The target is a Toll/interleukin-1 receptor domain-containing protein from Betaproteobacteria.

Target sequence: MRAEPTQLVFISYKHVEHSTRVARRLRNALEVVSDALDFRVFLDDENLRASDNWQGEVNAALDGMTHFIALLTDDFWLSPECRRELNAAINRYEDGMKTRLLFVLVDDMRPDLLSLNPDRRAGRLVSDDPKVQRIGDIHFLGPYNSAKQLVRLQWENEAVLRDQIKQLIDHFERTLPARGR

Starting nanobody, numbered sequentially along the chain: AVQLQASGGGFVQPGGSLRLSCAASGFTFSYWAMGWFRQAPGKEREFVSYIRGTGGITYYADSVKGRFTISRDNSKNTVYLQMNSLRAEDTATYYCAKEKTFFFDFDNLSGYYWGQGTQVTVSS

Predicted starting complex, target first:
Amino acid sequence: MRAEPTQLVFISYKHVEHSTRVARRLRNALEVVSDALDFRVFLDDENLRASDNWQGEVNAALDGMTHFIALLTDDFWLSPECRRELNAAINRYEDGMKTRLLFVLVDDMRPDLLSLNPDRRAGRLVSDDPKVQRIGDIHFLGPYNSAKQLVRLQWENEAVLRDQIKQLIDHFERTLPARGR
Amino acid sequence: AVQLQASGGGFVQPGGSLRLSCAASGFTFSYWAMGWFRQAPGKEREFVSYIRGTGGITYYADSVKGRFTISRDNSKNTVYLQMNSLRAEDTATYYCAKEKTFFFDFDNLSGYYWGQGTQVTVSS
């Protein structure tokens, strides 16, 4: 007997207090709908790090992810772990779009650090990794708001964060395979 | 290391019930789907039931659907199989399984970590 393929969302973030808070809120909100929309969520958090083989769990998720959500902070690009995860996502994106890339701004992160910014300043990321430097040249699948700006998550205001997470989830739903058609 | 300890097997008459338990350690239990497989003497190991990490999605082999119920308690790192209306053909060694990857291919037995089996014997 053969099961249908599973959609797997990988959430990548720099492990600092505010990013971790946003990542957990996003993970929890996605999990509310994950069974109904037939996807799974992976987050590398404190519970994972208690496992003896947590790196093996991360590797399995990177090998199977269909969606990569990067929670961008100023120091995201300097994290070796985030760069490794991003490289894996870019490789899968370039391999027949096995992974869709979703870039999300956290707090006051400026989008002009990304290649999709009209100024193209994001193409000059501080990383020397060729895959990270190429992010400025890759057309991403968003998520974008109606003003053609990347979706932002602001952790300090609960009502604002809730609405922003809802926008992100609505966009994410449109990236899932059609069901029952 | 992944460790899976199945228990709760035994002898039961046809129509009876048993509840299997599988205690798990060595991985982040709530992140991973778990399953039950069984193997009768001289036969290949076959899929019985499967449950996602959240517990909201379950799968059953046709031969056990309606009689068996899989469940999990993520606070206890334990997966269960409630077996009702047992039949002689349910006699087998039952194995708890943890998926290695996030794809469901029940025909690929190399895609799982396995525990020690627990014997279920249904006989009058």

All structures and binding outcomes here are computed predictions, and none is measured in an assay.

## Variant 1: Positions 32, 52 and 102

The starting nanobody is our first template, and with Trp32Tyr, Arg52Asn and Phe102Asn its predicted affinity declines. Each CDR gives up something: ring surface in CDR1, a positive charge in CDR2 and a hydrophobic ring in CDR3. Neither design docks reliably, so we cannot trace the loss to any contact.

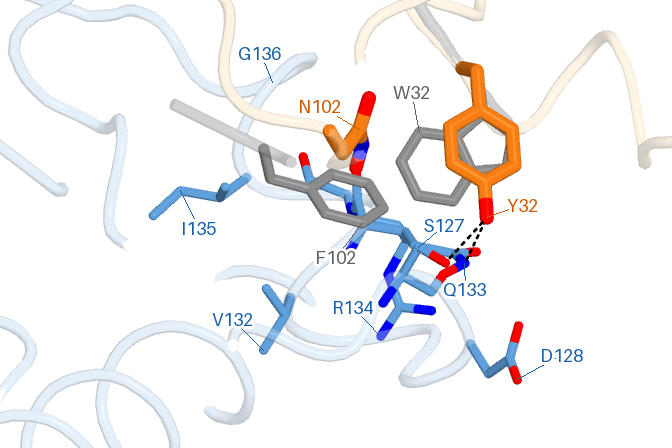
Phe102Asn and Trp32Tyr near target Val132, Arg134 and Ile135, with the old binder overlaid on the new pose, old side chains gray, new ones orange and target residues blue. Each close-up shows one of several predicted models, with close polar atoms joined by dashes; the text follows the consensus of the predictions, so the two can differ.

## Variant 2: Position 28

For this binder, Thr28Ala is predicted to hinder binding. Alanine removes a hydroxyl and a methyl group from CDR1, but the poses are too uncertain to say what either touches.

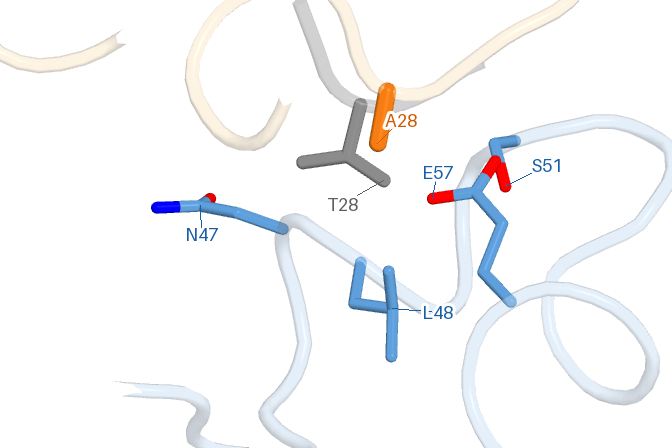
Thr28Ala with target Asn47, Leu48, Ser51 and Glu57.

## Variant 3: Position 52

With Arg52Tyr, the binder is expected to bind less tightly. Both neutral replacements of this CDR2 arginine appear in poorer variants, so its charge or reach may matter, though no dependable pose shows how.

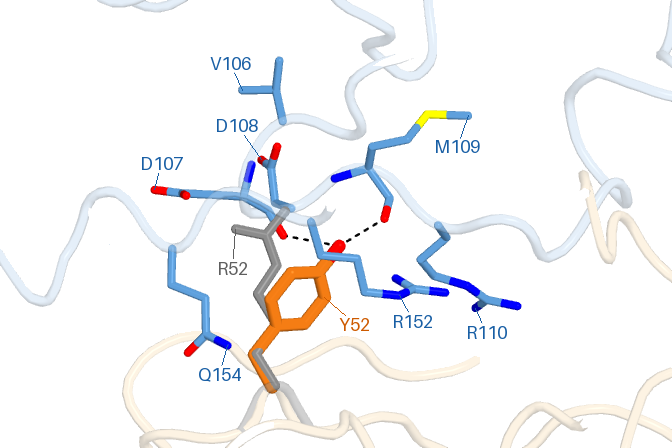
Arg52Tyr near target Asp107, Asp108 and Arg110, with the old binder overlaid on the new pose.

## Variant 4: Position 56

Gly56Arg brings a decline in modelled affinity. A long, charged side chain replaces a flexible glycine in CDR2 and could restrict the loop, but the docking remains unsettled.

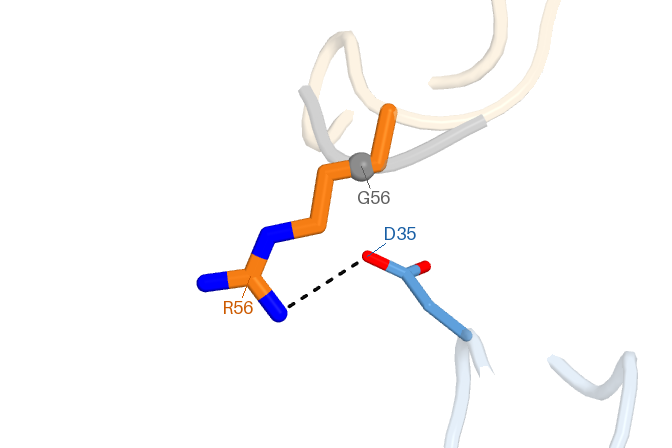
Gly56Arg with target Asp35.

## Variant 5: Position 33

Ala33Trp hinders binding in the prediction. An indole needs much more room than a methyl group, so crowding at the end of CDR1 is plausible, although there are no trustworthy contacts to check.

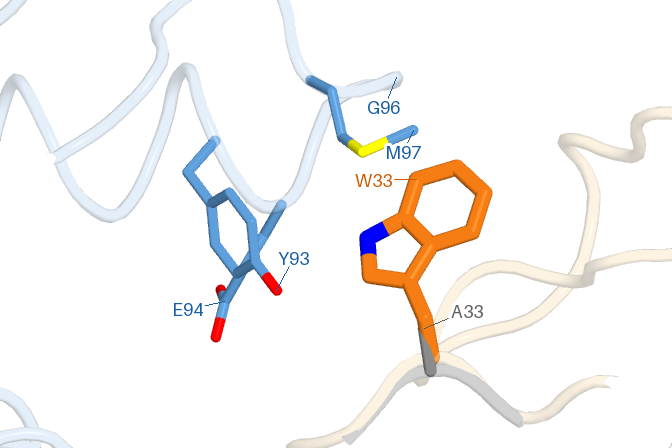
Ala33Trp near target Tyr93, Glu94 and Met97, with the old binder overlaid on the new pose.

## Variant 6: Positions 27, 102 and 107

With Phe27His, Phe102Trp and Asp107Leu, we expect weaker binding. CDR1 becomes more polar, while CDR3 gains bulk and loses a negative charge. The nanobody still finds no definite placement, leaving the cause open.

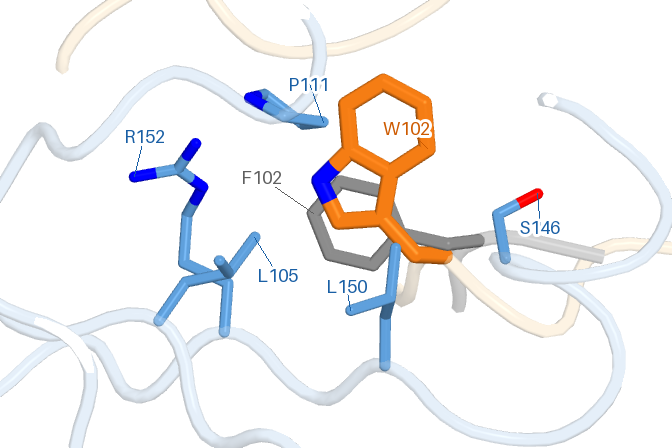
Phe102Trp near target Leu105, Pro111 and Leu150, with the old binder overlaid on the new pose.

## Variant 7: Positions 33, 102 and 106

Ala33Tyr, Phe102Lys and Phe106Glu together put predicted affinity below the template's. CDR1 gains a ring and two CDR3 rings become charged side chains, again without a pose firm enough to interpret.

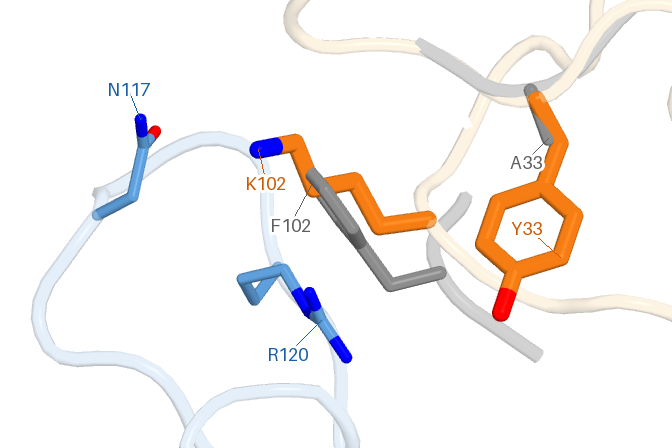
Phe102Lys and Ala33Tyr near target Asn117 and Arg120, with the old binder overlaid on the new pose.

## Variant 8: Positions 59, 105 and 107

Tyr59Thr, Asp105Asn and Asp107Arg are predicted to help binding, and this variant becomes the template. The nanobody now docks in a defined way, yet none of the new residues touches the target consistently. Making CDR3 more positive may alter its shape or its attraction to acidic target residues, but we cannot separate that from the CDR2 change at position 59.

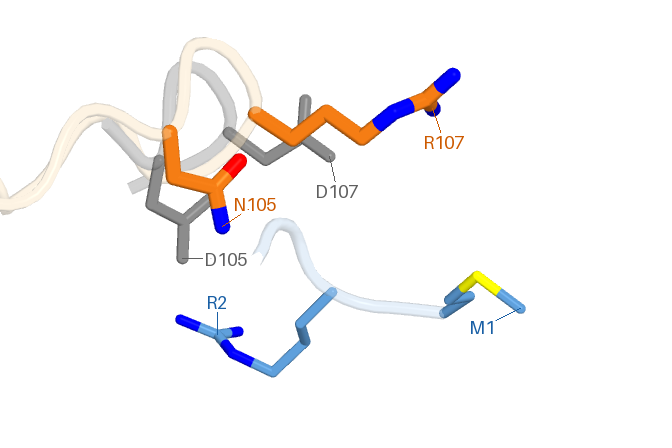
Asp107Arg and Asp105Asn with target Met1 and Arg2.

## Variant 9: Position 52

With Arg52Ile, the binder is expected to bind far less tightly. In the template, Arg52 forms a salt bridge with target Asp38 and lies against target Arg40 despite their like charges. A short, nonpolar isoleucine cannot make that bridge, which may be why the variant no longer docks reliably.

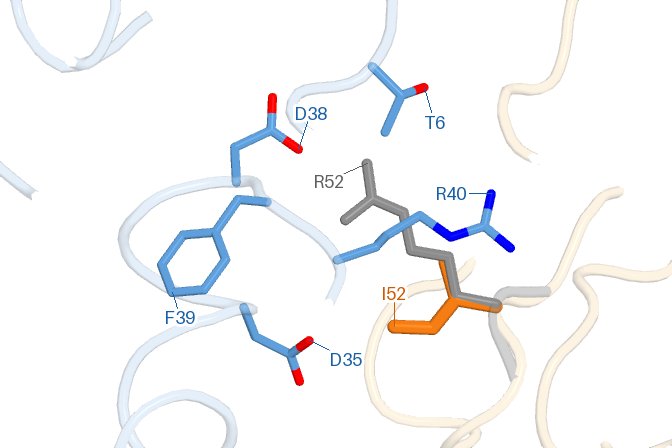
Arg52Ile near target Asp38 and Arg40, with the variant overlaid on the template's pose.

## Variant 10: Position 103

Phe103Lys improves on the template's computed affinity and is carried forward. The CDR3 phenylalanine rests on target Ala3 and Pro5, whereas lysine makes a salt bridge with target Asp63 and contacts Gly64. The new pairing seems to outweigh both the lost ring packing and the nearby positive charge of target Arg92.

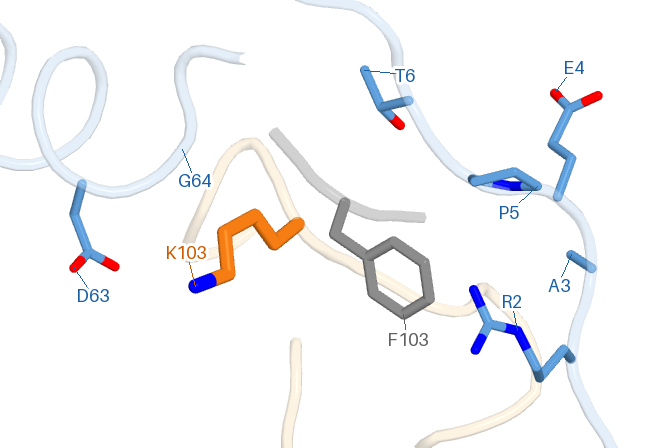
Phe103Lys with target Ala3, Pro5, Asp63 and Gly64.

## Variant 11: Positions 27, 99 and 104

Phe27Ile, Glu99Tyr and Phe104Tyr are predicted to hinder binding severely, and the pose becomes uncertain. In the template, Phe27 only grazes target Ser51 and Glu57, and Phe104 brushes target Thr6, but Glu99 in CDR3 forms a salt bridge with target Arg40. Losing that bridge is a reasonable suspect, though any of the three changes could contribute.

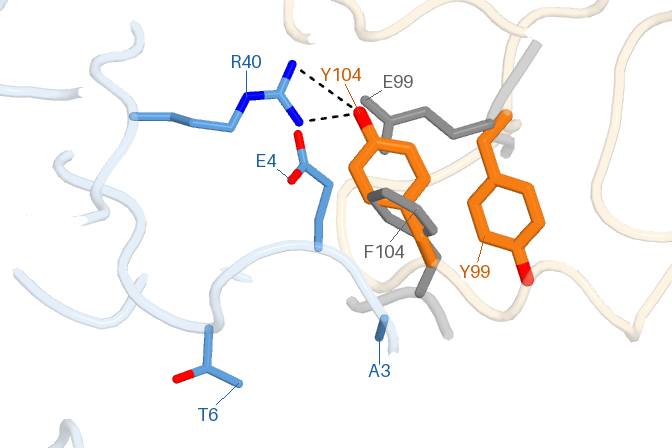
Phe104Tyr and Glu99Tyr with target Thr6 and Arg40.

## Variant 12: Positions 59, 105 and 106

With Thr59Tyr, Asn105Asp and Phe106Glu, the binder is expected to bind more tightly, giving us a new template. The first two changes restore starting residues, and the third gives up a contact with target Ala3. None of the new side chains engages the target steadily, but binder Phe102 gains a backbone hydrogen bond to target Arg40. The benefit may therefore be indirect, through the way CDR3 settles.

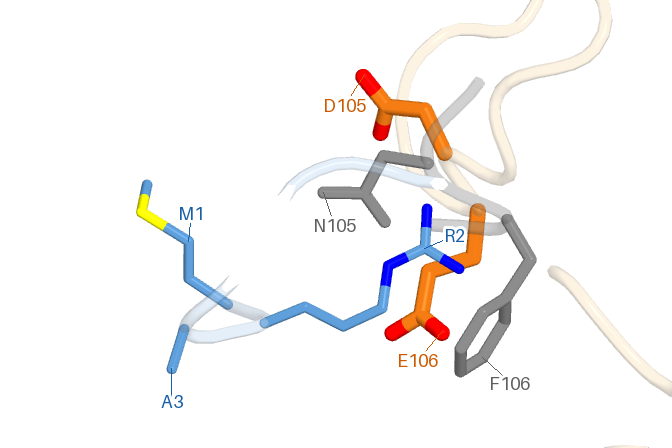
Phe106Glu and Asn105Asp with target Met1, Arg2 and Ala3.

## Variant 13: Position 56

Gly56Arg on this template lowers predicted affinity. Glycine scarcely reaches target Asp35, while arginine lies against it and forms a salt bridge. However, binder Thr54 loses its hydrogen bond to the same aspartate. An exposed bridge may be worth too little to repay that disturbance of CDR2.

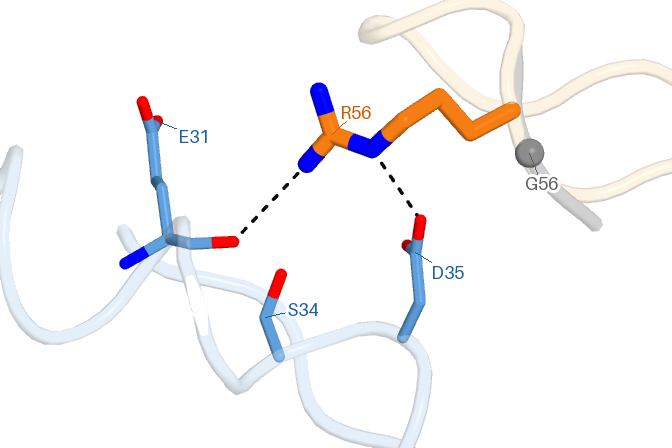
Gly56Arg with target Glu31, Ser34 and Asp35.

## Variant 14: Position 27

For this binder, Phe27Asn greatly hinders modelled binding, and the docking loses its definition. The ring's faint contacts with target Ser51 and Glu57 do not explain so large an effect. A phenylalanine here often tucks into the nanobody and supports CDR1, so a small polar residue may let the loop slip out of shape.

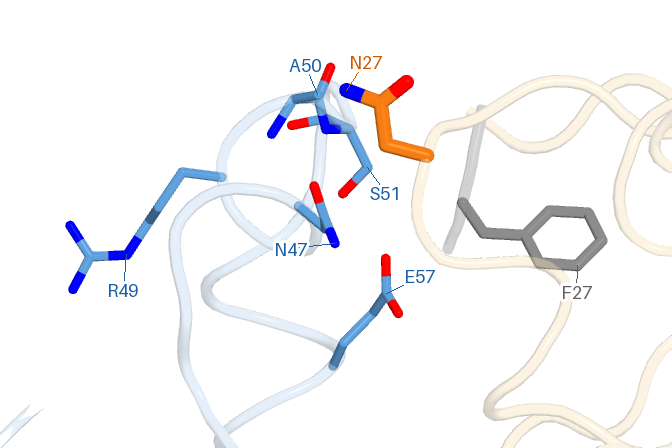
Phe27Asn near target Ser51 and Glu57, with the variant overlaid on the template's pose.

## Variant 15: Positions 28, 56 and 57

With Thr28Arg, Gly56Arg and Ile57Leu, we expect much weaker binding. Arg28 keeps threonine's contact with target Leu48 and its backbone hydrogen bond to target Glu57, and adds packing against target Asn47. But it loses the side-chain hydrogen bond to Glu57 and brings a positive charge near target Arg27. Binder Tyr31 also trades its hydrogen bond to target Asp45 and its packing against Leu48 for a hydrogen bond to Arg27.

In CDR2, Arg56 pairs with target Asp35 and bonds to the backbone of target Glu31, while Leu57 rests on Asp35 as isoleucine does. The rearranged CDR1 contacts look costly, but Gly56Arg is unfavorable even alone, so the blame may be shared.

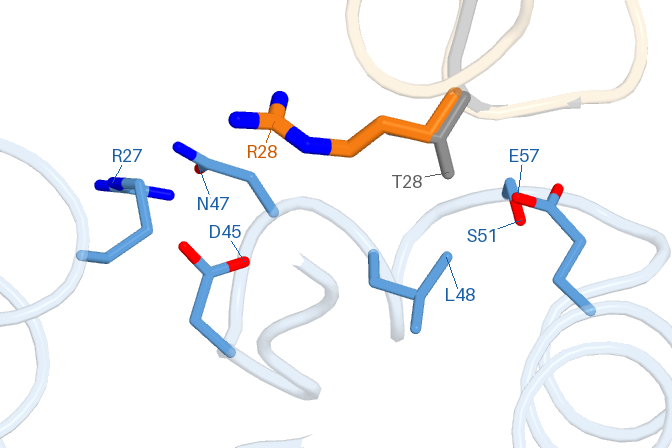
Thr28Arg with target Arg27, Asp45, Leu48 and Glu57.

## Variant 16: Position 102

Phe102Ser causes a steep decline in computed affinity. The template's ring nestles among target Leu8, Arg40, Phe42, Ala60 and Ala61, a largely nonpolar patch where strands meet a helix, and its backbone bonds to Arg40. Serine is too small and polar to cover that surface, and the variant has no reliable placement. This suggests that Phe102 is a hydrophobic anchor.

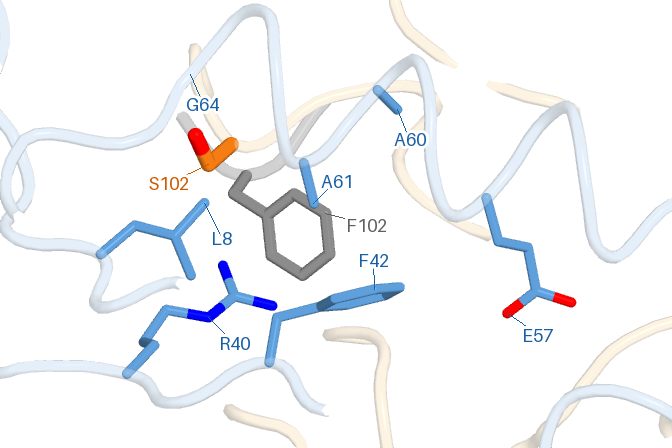
Phe102Ser near target Leu8, Arg40, Phe42, Ala60 and Ala61, with the variant overlaid on the template's pose.

## Variant 17: Positions 56, 101 and 103

Gly56Arg, Thr101Lys and Lys103Arg are predicted to hinder binding. Arg56 again pairs with target Asp35 while binder Thr54 loses its bond there. Position 101 makes no lasting contact either way. Both lysine and arginine at 103 merely brush target Thr6 and Arg40, so the earlier bridge to target Asp63 is already absent from this template. Binder Tyr59 gains contact with target Met1, but Phe102 loses its backbone bond to Arg40, and the lost bonds may outweigh the gains.

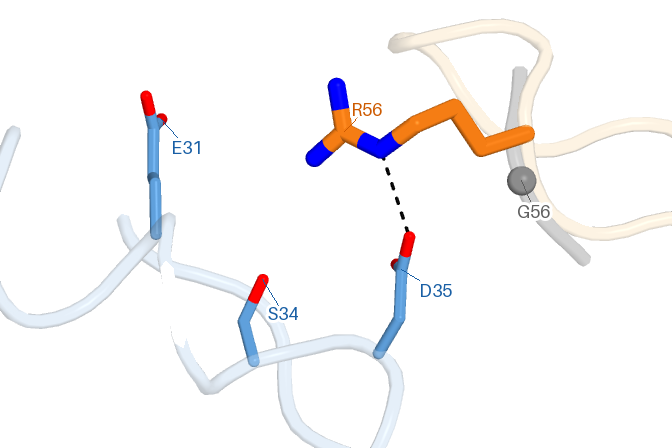
Gly56Arg in this combination, with target Glu31, Ser34 and Asp35.

## Variant 18: Position 52

With Arg52Val, the binder is expected to bind far less tightly. Valine keeps neither the salt bridge to target Asp38 nor the packing against Arg40, and a new contact between binder Tyr59 and target Arg2 does not compensate. Taken with the tyrosine and isoleucine variants, this points to a need for length and positive charge.

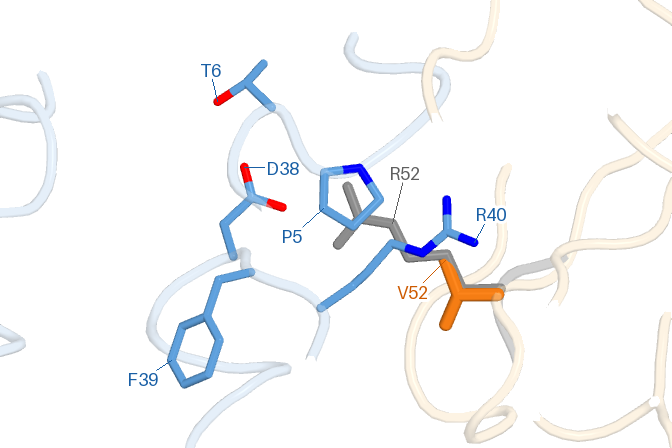
Arg52Val with target Asp38, Phe39 and Arg40.

## What the predictions favor

The best design is variant 12, predicted to bind far better than the start, with a confidently modelled interface. Its net changes are Phe103Lys, Phe106Glu and Asp107Arg.

Final sequence: AVQLQASGGGFVQPGGSLRLSCAASGFTFSYWAMGWFRQAPGKEREFVSYIRGTGGITYYADSVKGRFTISRDNSKNTVYLQMNSLRAEDTATYYCAKEKTFKFDERNLSGYYWGQGTQVTVSS

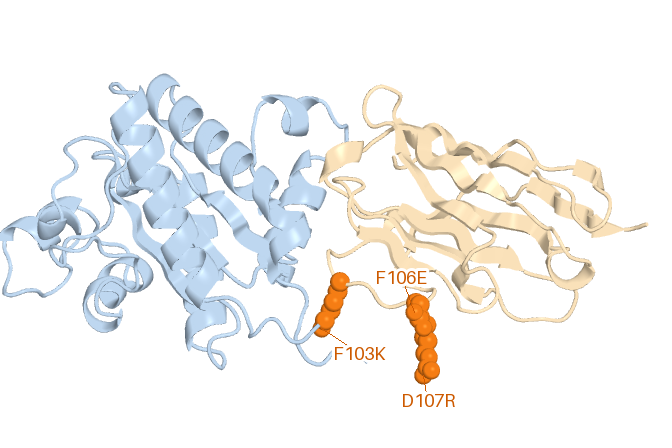
The whole final complex, with the target pale blue, the binder pale orange and the side chains that differ from the start shown as orange spheres.

The predictions favor a binder built around target Arg40 and the nonpolar patch beside it. Phenylalanine at binder position 102 covers the patch, glutamate at 99 pairs with Arg40, and arginine at 52 reaches target Asp38.

In CDR1, they favor phenylalanine at 27, probably as loop support, and threonine at 28, whose hydroxyl bonds to target Glu57. Aromatics that can hydrogen bond complete this side, though neither is tested alone: Tyr31 meets target Phe42, Leu43, Asp45 and Leu48, and Trp32 meets target Glu57 and Ala60. In CDR2, Thr54 and Ile57 engage target Asp35, with glycine preferred at 56. Positions 103, 106 and 107 accept charged residues while making little direct contact.

The changes to avoid, by these predictions, are small polar residues at 27 or 102, neutral ones at 52, bulky rings at 33 and arginine at 56, where even a new salt bridge comes with weaker expected binding.